# An antibody Fv against a phosphopantetheine attachment site

The starting design was an antibody Fv that rested its heavy chain (HC) and light chain (LC) loops against a phosphopantetheine attachment site from Pseudonocardiaceae. All structures and outcomes here were computed, not measured, and real binding may differ.

Target: MTADISTPTVESIGAWLTERVAEYVDAPKESIASDVPFGEYGLDSVAAFTVCTDIEDHLGLVLEPTVLWDHPTIDALSAFLVGELNTAR

Starting design: VH: EVQLVESGGGLVQPGGSLRLSCAASGFTLSSYSMHWVRQAPGQGLEWVAYISRNSRITSYADSVKGRFTISADTSKNTAYLQMNSLRAEDTAVYYCARWGSGLYGGGFDDALAYWGQGTLVTVSS VL: DIQMTQSPSSLSASVGDRVTITCRASQSYPHLLAWYQQKPGKAPKLLIYSATSLQSGVPSRFSGSRSGTDFTLTISSLQPEDFATYYCQQLDLKSARLTFGQGTKVEIK

This is the structural model for those sequences.
């Protein structure tokens, strides 16, 4: 198995998450702060699970459906996801 | 002050149609998801429908799927429930409800914090 | 789909009693369970969200707790205004559907 030189970074995952949150709340992506809890943008539980599913499809991970509750900001979630990618192989 | 006001209920024959309205004030409808919940006389609560704040996600109870449609008109700050092919068992008080603020200790609101007064729909020959 | 079994269906109690109502879910997502109070002719009122969090303006005699898939609403000292019907509710994330328990009527003894 060769190393995946295109492995997402905290920064690239954070940018992607910013776009997904902005889309779900119909807001400009530049208005989304990476250290603000998702619920402050009006992301409800159904949308939060939908984002979880989008992450699984985007990154090829299997995640707990509560992942956005456990890591409730873009910064926290991005760091967690990079960690999951490093251990998933 | 957050307020939800339902209207459009009434007496209708089986097979008929009604459209319920949920007029919102004190908040912008496009910032929150909305639900319809009904309660038949003397019975418990039954969830009916959900629409996400951006209107891209909808969900329905099995009992109404294919007959009812939830929608929102942000220009009028109003949500709707279009009810077609009505049956006697659809007789109920219909509430619209909004989930809470989304502020919490790291979680999301999963609960309906704001409710309207309800509008009665009676489906009878 | 999540199945919700609420118990008891009714109970009789006196002012000052400790009252416990249980809701069992077929799946447990502890962030997704809520409790409501409803009086006749009125809309439901949210008491507890996220299984254990007290809604603003709700008296502290109400509390929620969880053990696995069993969720409990407790009223530590029943007051005259607490005679009502109580419902649990949970969101099923996979179907985006809400499910209410059957309700518990709390009546004066």
């Amino acid at each position: 198995m060769t190393a995946d030189i295109s492995t997402p970074t905290v920064e690239s995952i954070g940018a992607w998450l910013t776009e997904r949150v902005a889309e779900y709340v119909d807001a400009p992506k530049e208005s989304i702060a990476s250290d603000v809890p998702f619920g402050e943008y009006g992301l409800d539980s159904v949308a939060a699970f939908t984002v979880c599913t989008d992450i699984e499809d985007h990154l090829g991970l299997v995640l707990e459906p509560t992942v956005l509750w456990d890591h409730p900001t873009i910064d926290a979630l991005s760091a967690f996801l990079v960690g999951e990618l490093n251990t998933a192989r | 002050e957050v307020q939800l006001v339902e209207s459009g209920g009434g007496l209708v024959q089986p097979g008929g149609s009604l459209r319920l309205s949920c007029a919102a004030s004190g908040f912008t409808l496009s910032s929150y998801s909305m639900h319809w919940v009904r309660q038949a006389p003397g019975q418990g609560l039954e969830w009916v429908a959900y629409i996400s704040r951006n209107s891209r996600i909808t969900s329905y109870a099995d009992s109404v799927k294919g007959r009812f449609t939830i929608s929102a008109d942000t220009s009028k700050n109003t949500a709707y429930l279009q009810m077609n092919s009505l049956r006697a068992e659809d007789t109920a008080v219909y509430y619209c409800a909004r989930w809470g603020s989304g502020l919490y200790g790291g979680g999301f609101d999963d609960a309906l914090a704001y409710w309207g007064q309800g509008t009665l729909v009676t489906v009878s020959s | 789909d999540i199945q919700m079994t609420q118990s008891p269906s009714s109970l009789s109690a006196s002012v000052g009693d400790r009252v416990t109502i249980t809701c069992r879910a077929s799946q447990s997502y502890p962030h997704l369970l809520a409790w409501y109070q409803q009086k006749p002719g009125k809309a439901p009122k949210l008491l507890i969200y996220s299984a254990t969090s007290l809604q603003s303006g709700v008296p502290s005699r109400f509390s929620g707790s969880r053990s696995g898939t069993d969720f409990t609403l407790t009223i530590s000292s029943l007051q005259p205004e607490d005679f009502a019907t109580y419902y649990c509710q949970q969101l099923d994330l996979k179907s985006a559907r809400l499910t209410f328990g059957q309700g518990t009527k709390v009546e004066i003894k």

Numbering runs sequentially along each chain, without an antibody scheme. Binder residues are marked HC or LC, and unmarked residues belong to the target.

In the starting model, HC Ser33 and HC Tyr50 hydrogen-bonded to target Asp44, while HC Trp99 lay across Gly42, Leu43 and Asp44. HC Phe108 nestled among Phe38, Gly39, Leu43, Ala48, Leu68 and Trp69. On one flank, CDR-H2 reached the stretch from Tyr24 to Asp26. On the other, the light chain met Phe49, Pro65 and Trp69. Each step was made on, and compared with, the best design so far, called the template.

## The flanks and the light chain surface

Step 1 combined HC I57V with LC H31F, and predicted affinity was lower. Valine, one carbon shorter than isoleucine, gave up the packing against Val46 and Thr50, and HC Leu103 left Glu40. LC Phe31 kept the contact with Trp69 and added Thr66, which apparently did not offset those losses.

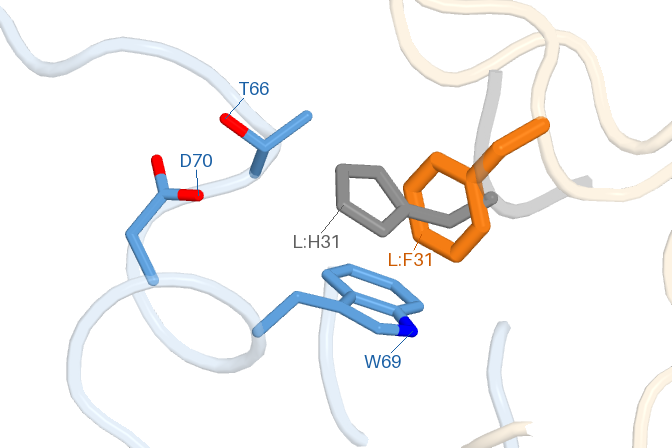
LC H31F is shown with the old side chain in gray, the new one in orange, and target Thr66, Trp69 and Asp70 in blue. Throughout, dashed lines are the polar contacts of just the one model drawn; the discussion ignores those that don't recur across predictions.

In step 2, HC W99Y and LC L93W were predicted to be tolerated, with no clear gain, so the template stayed. The smaller HC Tyr99 touched only Asp44, and LC Trp93 held Phe49 and Pro65 but lost Trp69. New packing may have compensated: LC Leu32 and LC Leu91 reached Phe49, and HC Arg53 reached Tyr24.

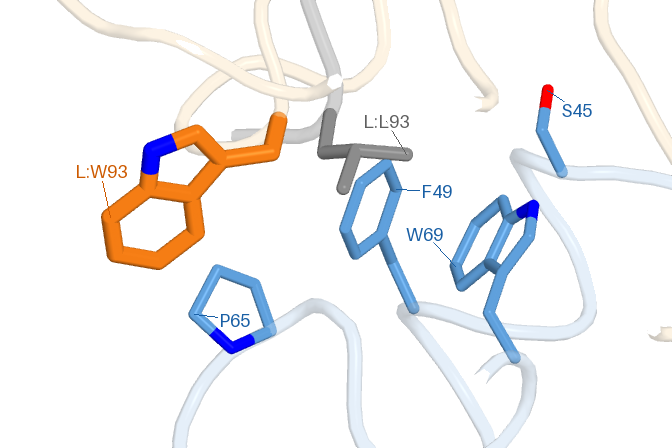
LC L93W is shown beside target Ser45, Phe49, Pro65 and Trp69.

## Around Asp44 and the neighboring hydrophobic patch

Step 3, HC Y50G with HC N54D, was disfavored by the calculation. HC Tyr50 had bonded to Asp44 and covered Val46, and HC Asn54 had bonded to the Tyr24 backbone. The variant could not be placed reliably, so its contacts were unknown, but glycine had no side chain to do the tyrosine's work.

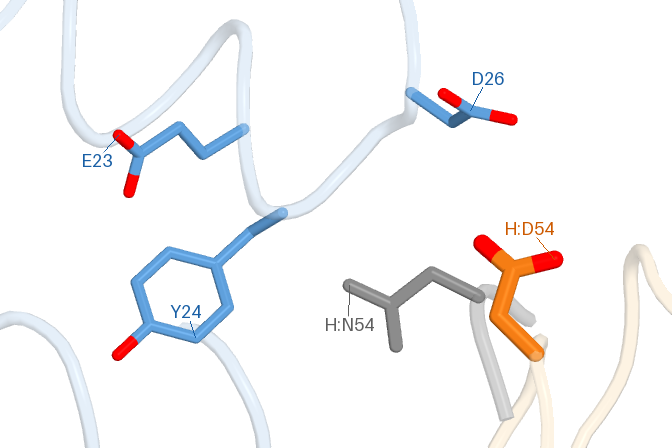
HC N54D is shown near target Glu23, Tyr24 and Asp26.

Step 4 paired HC Y50G with LC L32I, and predicted binding was weaker. LC Leu32 had leaned on Trp69, but the new pose was too uncertain to show whether isoleucine did. The missing tyrosine, common to both steps, was the likelier cause.

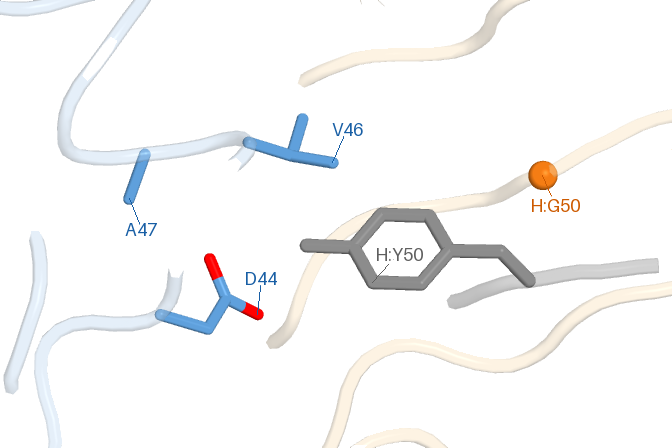
HC Y50G is shown with target Asp44, Val46 and Ala47.

HC N54S and HC F108Y, in step 5, left predicted affinity about the same and were not kept. HC Ser54 preserved the bond to the Tyr24 backbone and packed against that residue. HC Tyr108 retained the phenylalanine's contacts and added a hydrogen bond to the Leu68 backbone. These gains may have been canceled as HC Arg56 lost its salt bridge to Asp26 and HC Leu103 left Glu40.

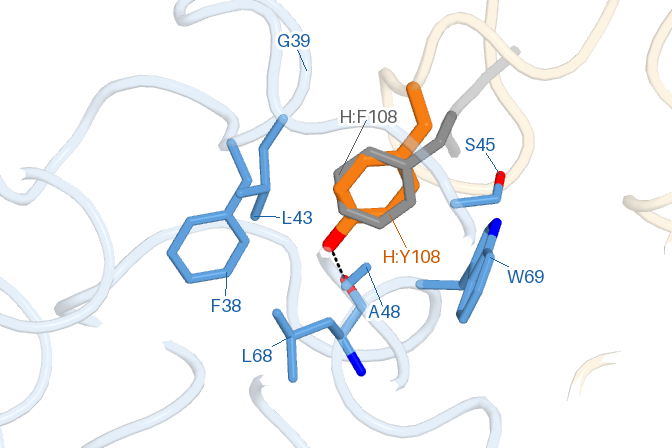
HC F108Y is shown among target Phe38, Leu43, Leu68 and Trp69.

With HC Y50K and HC Y104H in step 6, predicted binding was much weaker. No dependable pose emerged. HC Tyr104 had made no lasting contact, which pointed to the other replacement. Lysine could in principle pair with Asp44, but its flexible chain may have been a poor substitute for a flat ring.

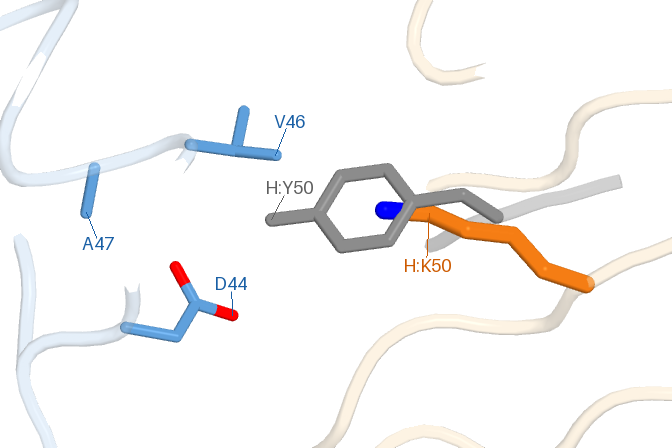
HC Y50K is shown beside target Asp44, Val46 and Ala47.

Step 7 introduced HC Y50W and HC G106T, which were predicted to be very damaging. The variant's position was unresolved. Tryptophan was still aromatic, but bulkier and without the hydroxyl. HC Gly106 had only grazed Leu68, Trp69 and Pro72, and a branched threonine there might have crowded them or strained the loop.

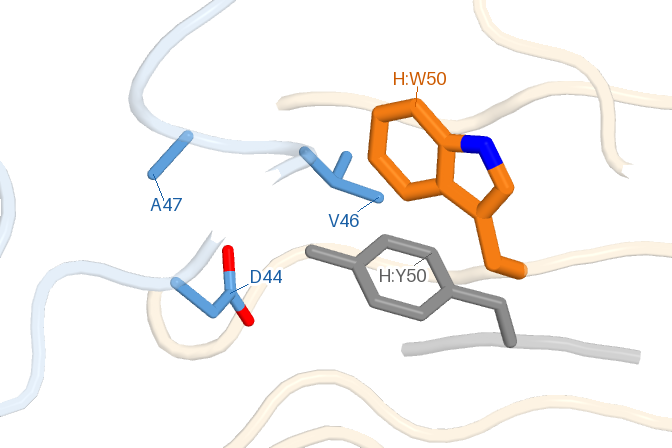
HC Y50W is shown near target Asp44, Val46 and Ala47.

In step 8, HC Y50N with HC F108V gave far lower predicted affinity. The pair removed both the ring beside Asp44 and the ring among Phe38, Leu43 and Trp69. The smaller side chains probably could not fill those spaces, although there was no reliable structure to confirm it.

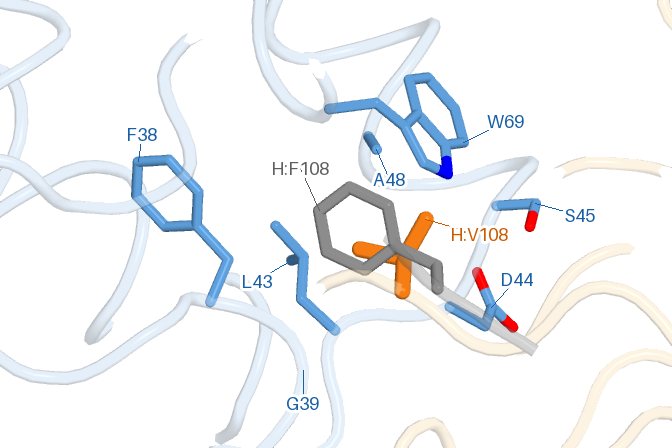
HC F108V is shown among target Phe38, Leu43, Ala48 and Trp69.

Step 9, HC Y50E with HC R56S, was disfavored. It put a negative charge where tyrosine had faced Asp44 and removed the arginine that had paired with Asp26. Charge repulsion was a plausible reason, but the pose was again uncertain. The starting design remained the template.

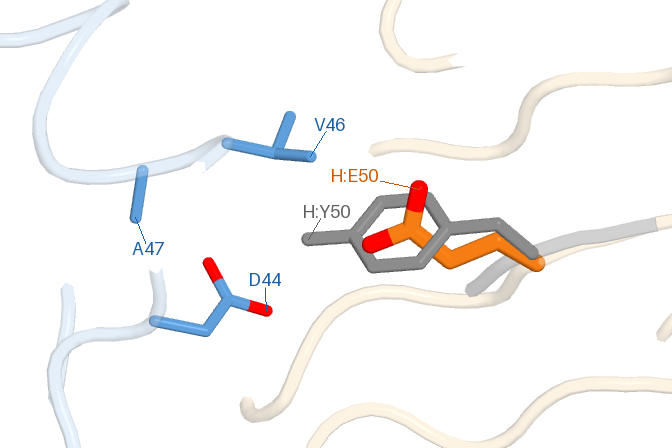
HC Y50E is shown with the variant laid onto the earlier design's pose, beside target Asp44, Val46 and Ala47.

## CDR-H3 along Ser45 and Leu68

Step 10 made HC W99F and HC D109E, and predicted affinity was higher, so both entered the template. HC Asp109 had merely brushed Ser45, whereas HC Glu109 packed against Asp44 and hydrogen-bonded to Ser45 through its own backbone. HC Phe99 kept only Asp44 of the tryptophan's partners, and LC Ala96 left Val46. Because the new bonds used the main chain, any benefit from glutamate may have come from how the loop sat rather than from its charge.

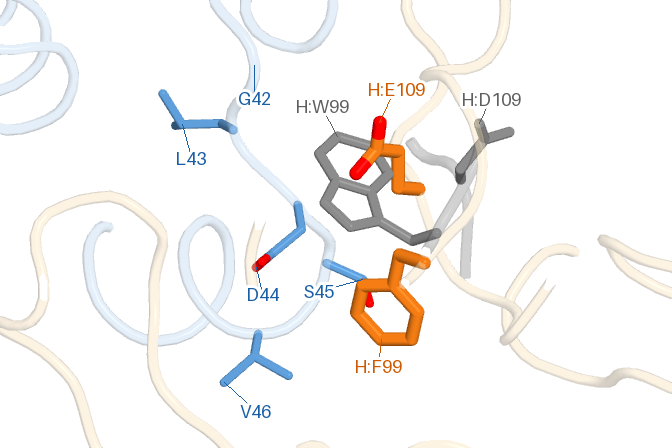
HC W99F and HC D109E are shown along target Gly42, Leu43, Asp44, Ser45 and Val46.

In step 11, HC G105P and HC F108Y were predicted to be advantageous and were carried forward. The tyrosine preserved the ring's packing and again bonded to the Leu68 backbone. HC Pro105, like the glycine, made no stable contact, but it may have stiffened the loop. HC Ser52 also gained packing against Tyr24, and HC Arg56 against Glu23. Since HC F108Y had brought no net gain in step 5, its hydrogen bond could not take sole credit.

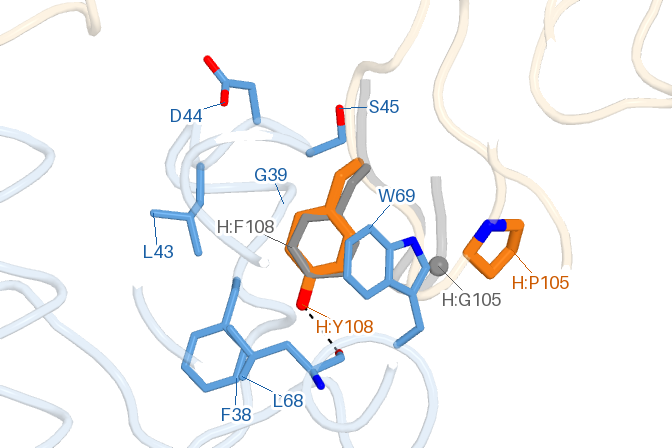
HC F108Y and HC G105P are shown with target Phe38, Leu43, Leu68 and Trp69.

Step 12, HC Y108S with LC L32Y, was strongly disfavored by the calculation. Serine kept none of the tyrosine's contacts, LC Tyr32 met Ser45 instead of Trp69, and the bonds from HC Glu109 to Ser45 disappeared. HC Pro105 reached Trp69 and HC Asp110 bonded to Ser45, but these seemed poor compensation for uncovering the hydrophobic patch.

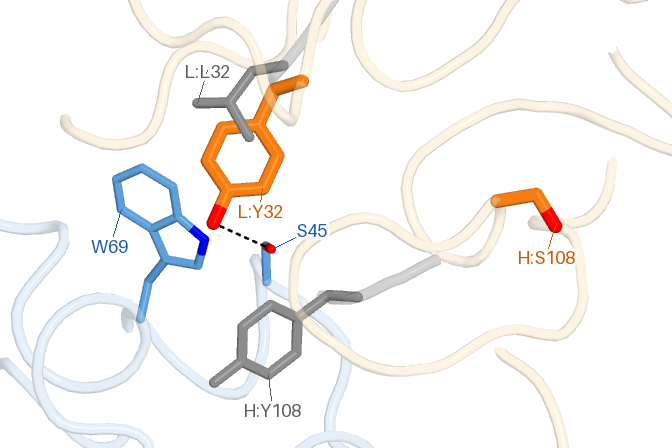
HC Y108S and LC L32Y are shown near target Ser45 and Trp69, with the old binder laid onto the new pose.

After HC Y108M and LC L93V in step 13, predicted binding was weaker. Methionine still touched Leu43, Asp44, Leu68 and Trp69, but lost Phe38, Gly39, Ser45, Ala48 and the backbone hydrogen bond. LC Val93 kept the leucine's contacts with Phe49 and Pro65. This suggested that the patch needed a ring's breadth as well as hydrophobicity.

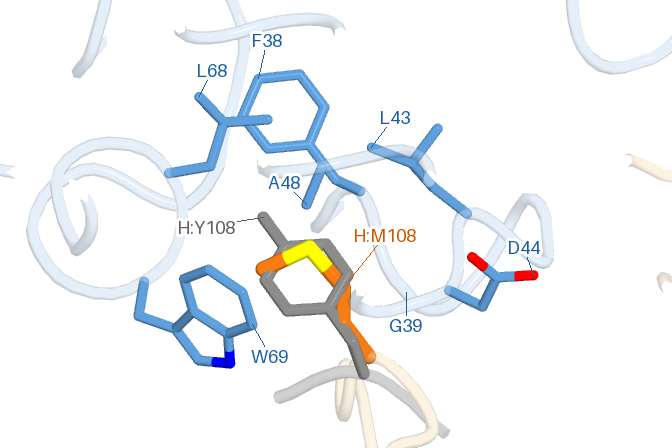
HC Y108M is shown among target Phe38, Leu43, Ala48, Leu68 and Trp69.

## CDR-L1 and the heavy chain near Asp44 and Ser45

Step 14 brought HC D110H and LC H31P, and predicted binding was stronger, making this the template. Their own contacts did not explain it: HC His110 skimmed Ser45 as the aspartate had, and LC Pro31, like the histidine by this stage, had no persistent partner. Nearby, LC Tyr29 gained a hydrogen bond to Asp70, LC Pro30 settled onto Trp69, and LC Leu93 traded Phe49 for Trp69. The proline may have reshaped CDR-L1, and removing a negative charge may have suited the acidic target.

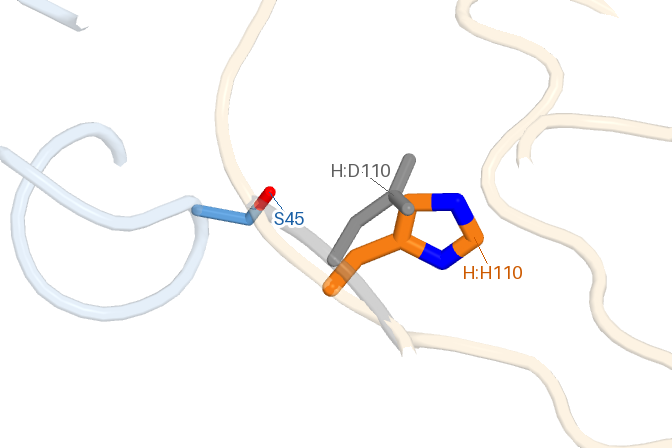
HC D110H is shown beside target Ser45.

In step 15, HC Y50L and LC P30L were predicted to be damaging. HC Leu50 still touched Val46 but neither bonded to nor packed against Asp44. CDR-H2 contacts shifted around Tyr24, and HC Asn54 lost its bond to the Glu23 backbone. LC Leu30 kept Trp69 and added Thr66, so the heavy chain replacement seemed the likelier cause.

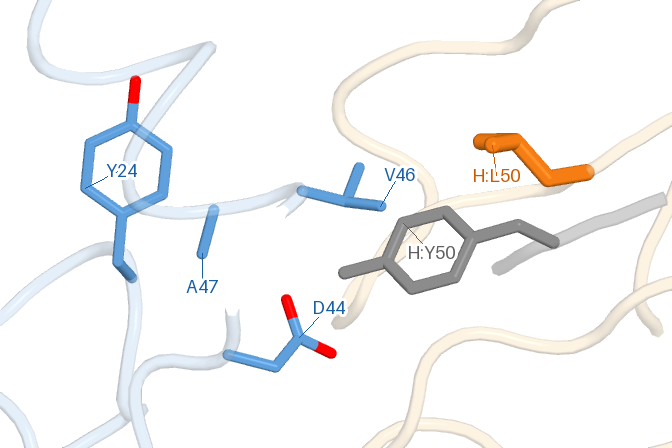
HC Y50L is shown with target Tyr24, Asp44, Val46 and Ala47.

## The whole interface

The best design was the template from step 14, with far higher predicted affinity than the start. It carried HC W99F, HC G105P, HC F108Y, HC D109E, HC D110H and LC H31P.

Final design: VH: EVQLVESGGGLVQPGGSLRLSCAASGFTLSSYSMHWVRQAPGQGLEWVAYISRNSRITSYADSVKGRFTISADTSKNTAYLQMNSLRAEDTAVYYCARFGSGLYPGGYEHALAYWGQGTLVTVSS VL: DIQMTQSPSSLSASVGDRVTITCRASQSYPPLLAWYQQKPGKAPKLLIYSATSLQSGVPSRFSGSRSGTDFTLTISSLQPEDFATYYCQQLDLKSARLTFGQGTKVEIK

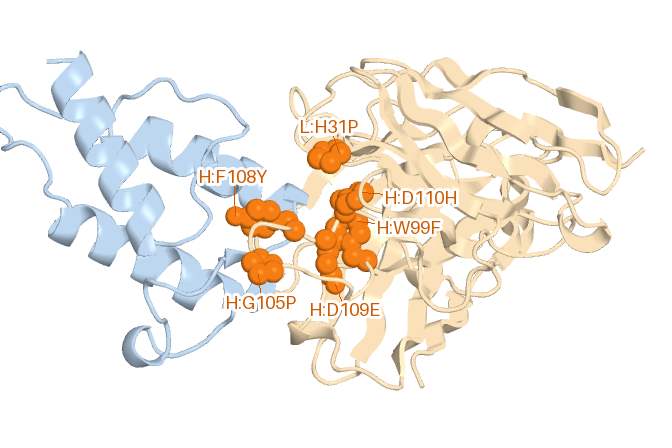
The final complex is shown with the target in pale blue, the binder in pale orange, and the side chains that differ from the start as orange spheres.

The predictions favored two aromatic anchors. One was tyrosine at HC 50, covering Val46 and joining HC Ser33 in hydrogen bonding to Asp44. The other was phenylalanine or tyrosine at HC 108, spanning the patch from Phe38 to Trp69, with tyrosine also reaching the Leu68 backbone.

Around these, the favored design had a compact ring at HC 99, glutamate at HC 109 with its backbone against Ser45, histidine at HC 110, and prolines at HC 105 and LC 31. On the flanks, HC Ile57 covered Tyr24 and Thr50, nonpolar light chain residues gathered on Trp69, and LC Tyr29 bonded to Asp70.

Replacements always came in pairs, so each single-position preference remained an inference. With that caution, the predictions argued against replacing HC Tyr50, shortening HC Ile57, or putting a small or flexible nonaromatic side chain at HC 108.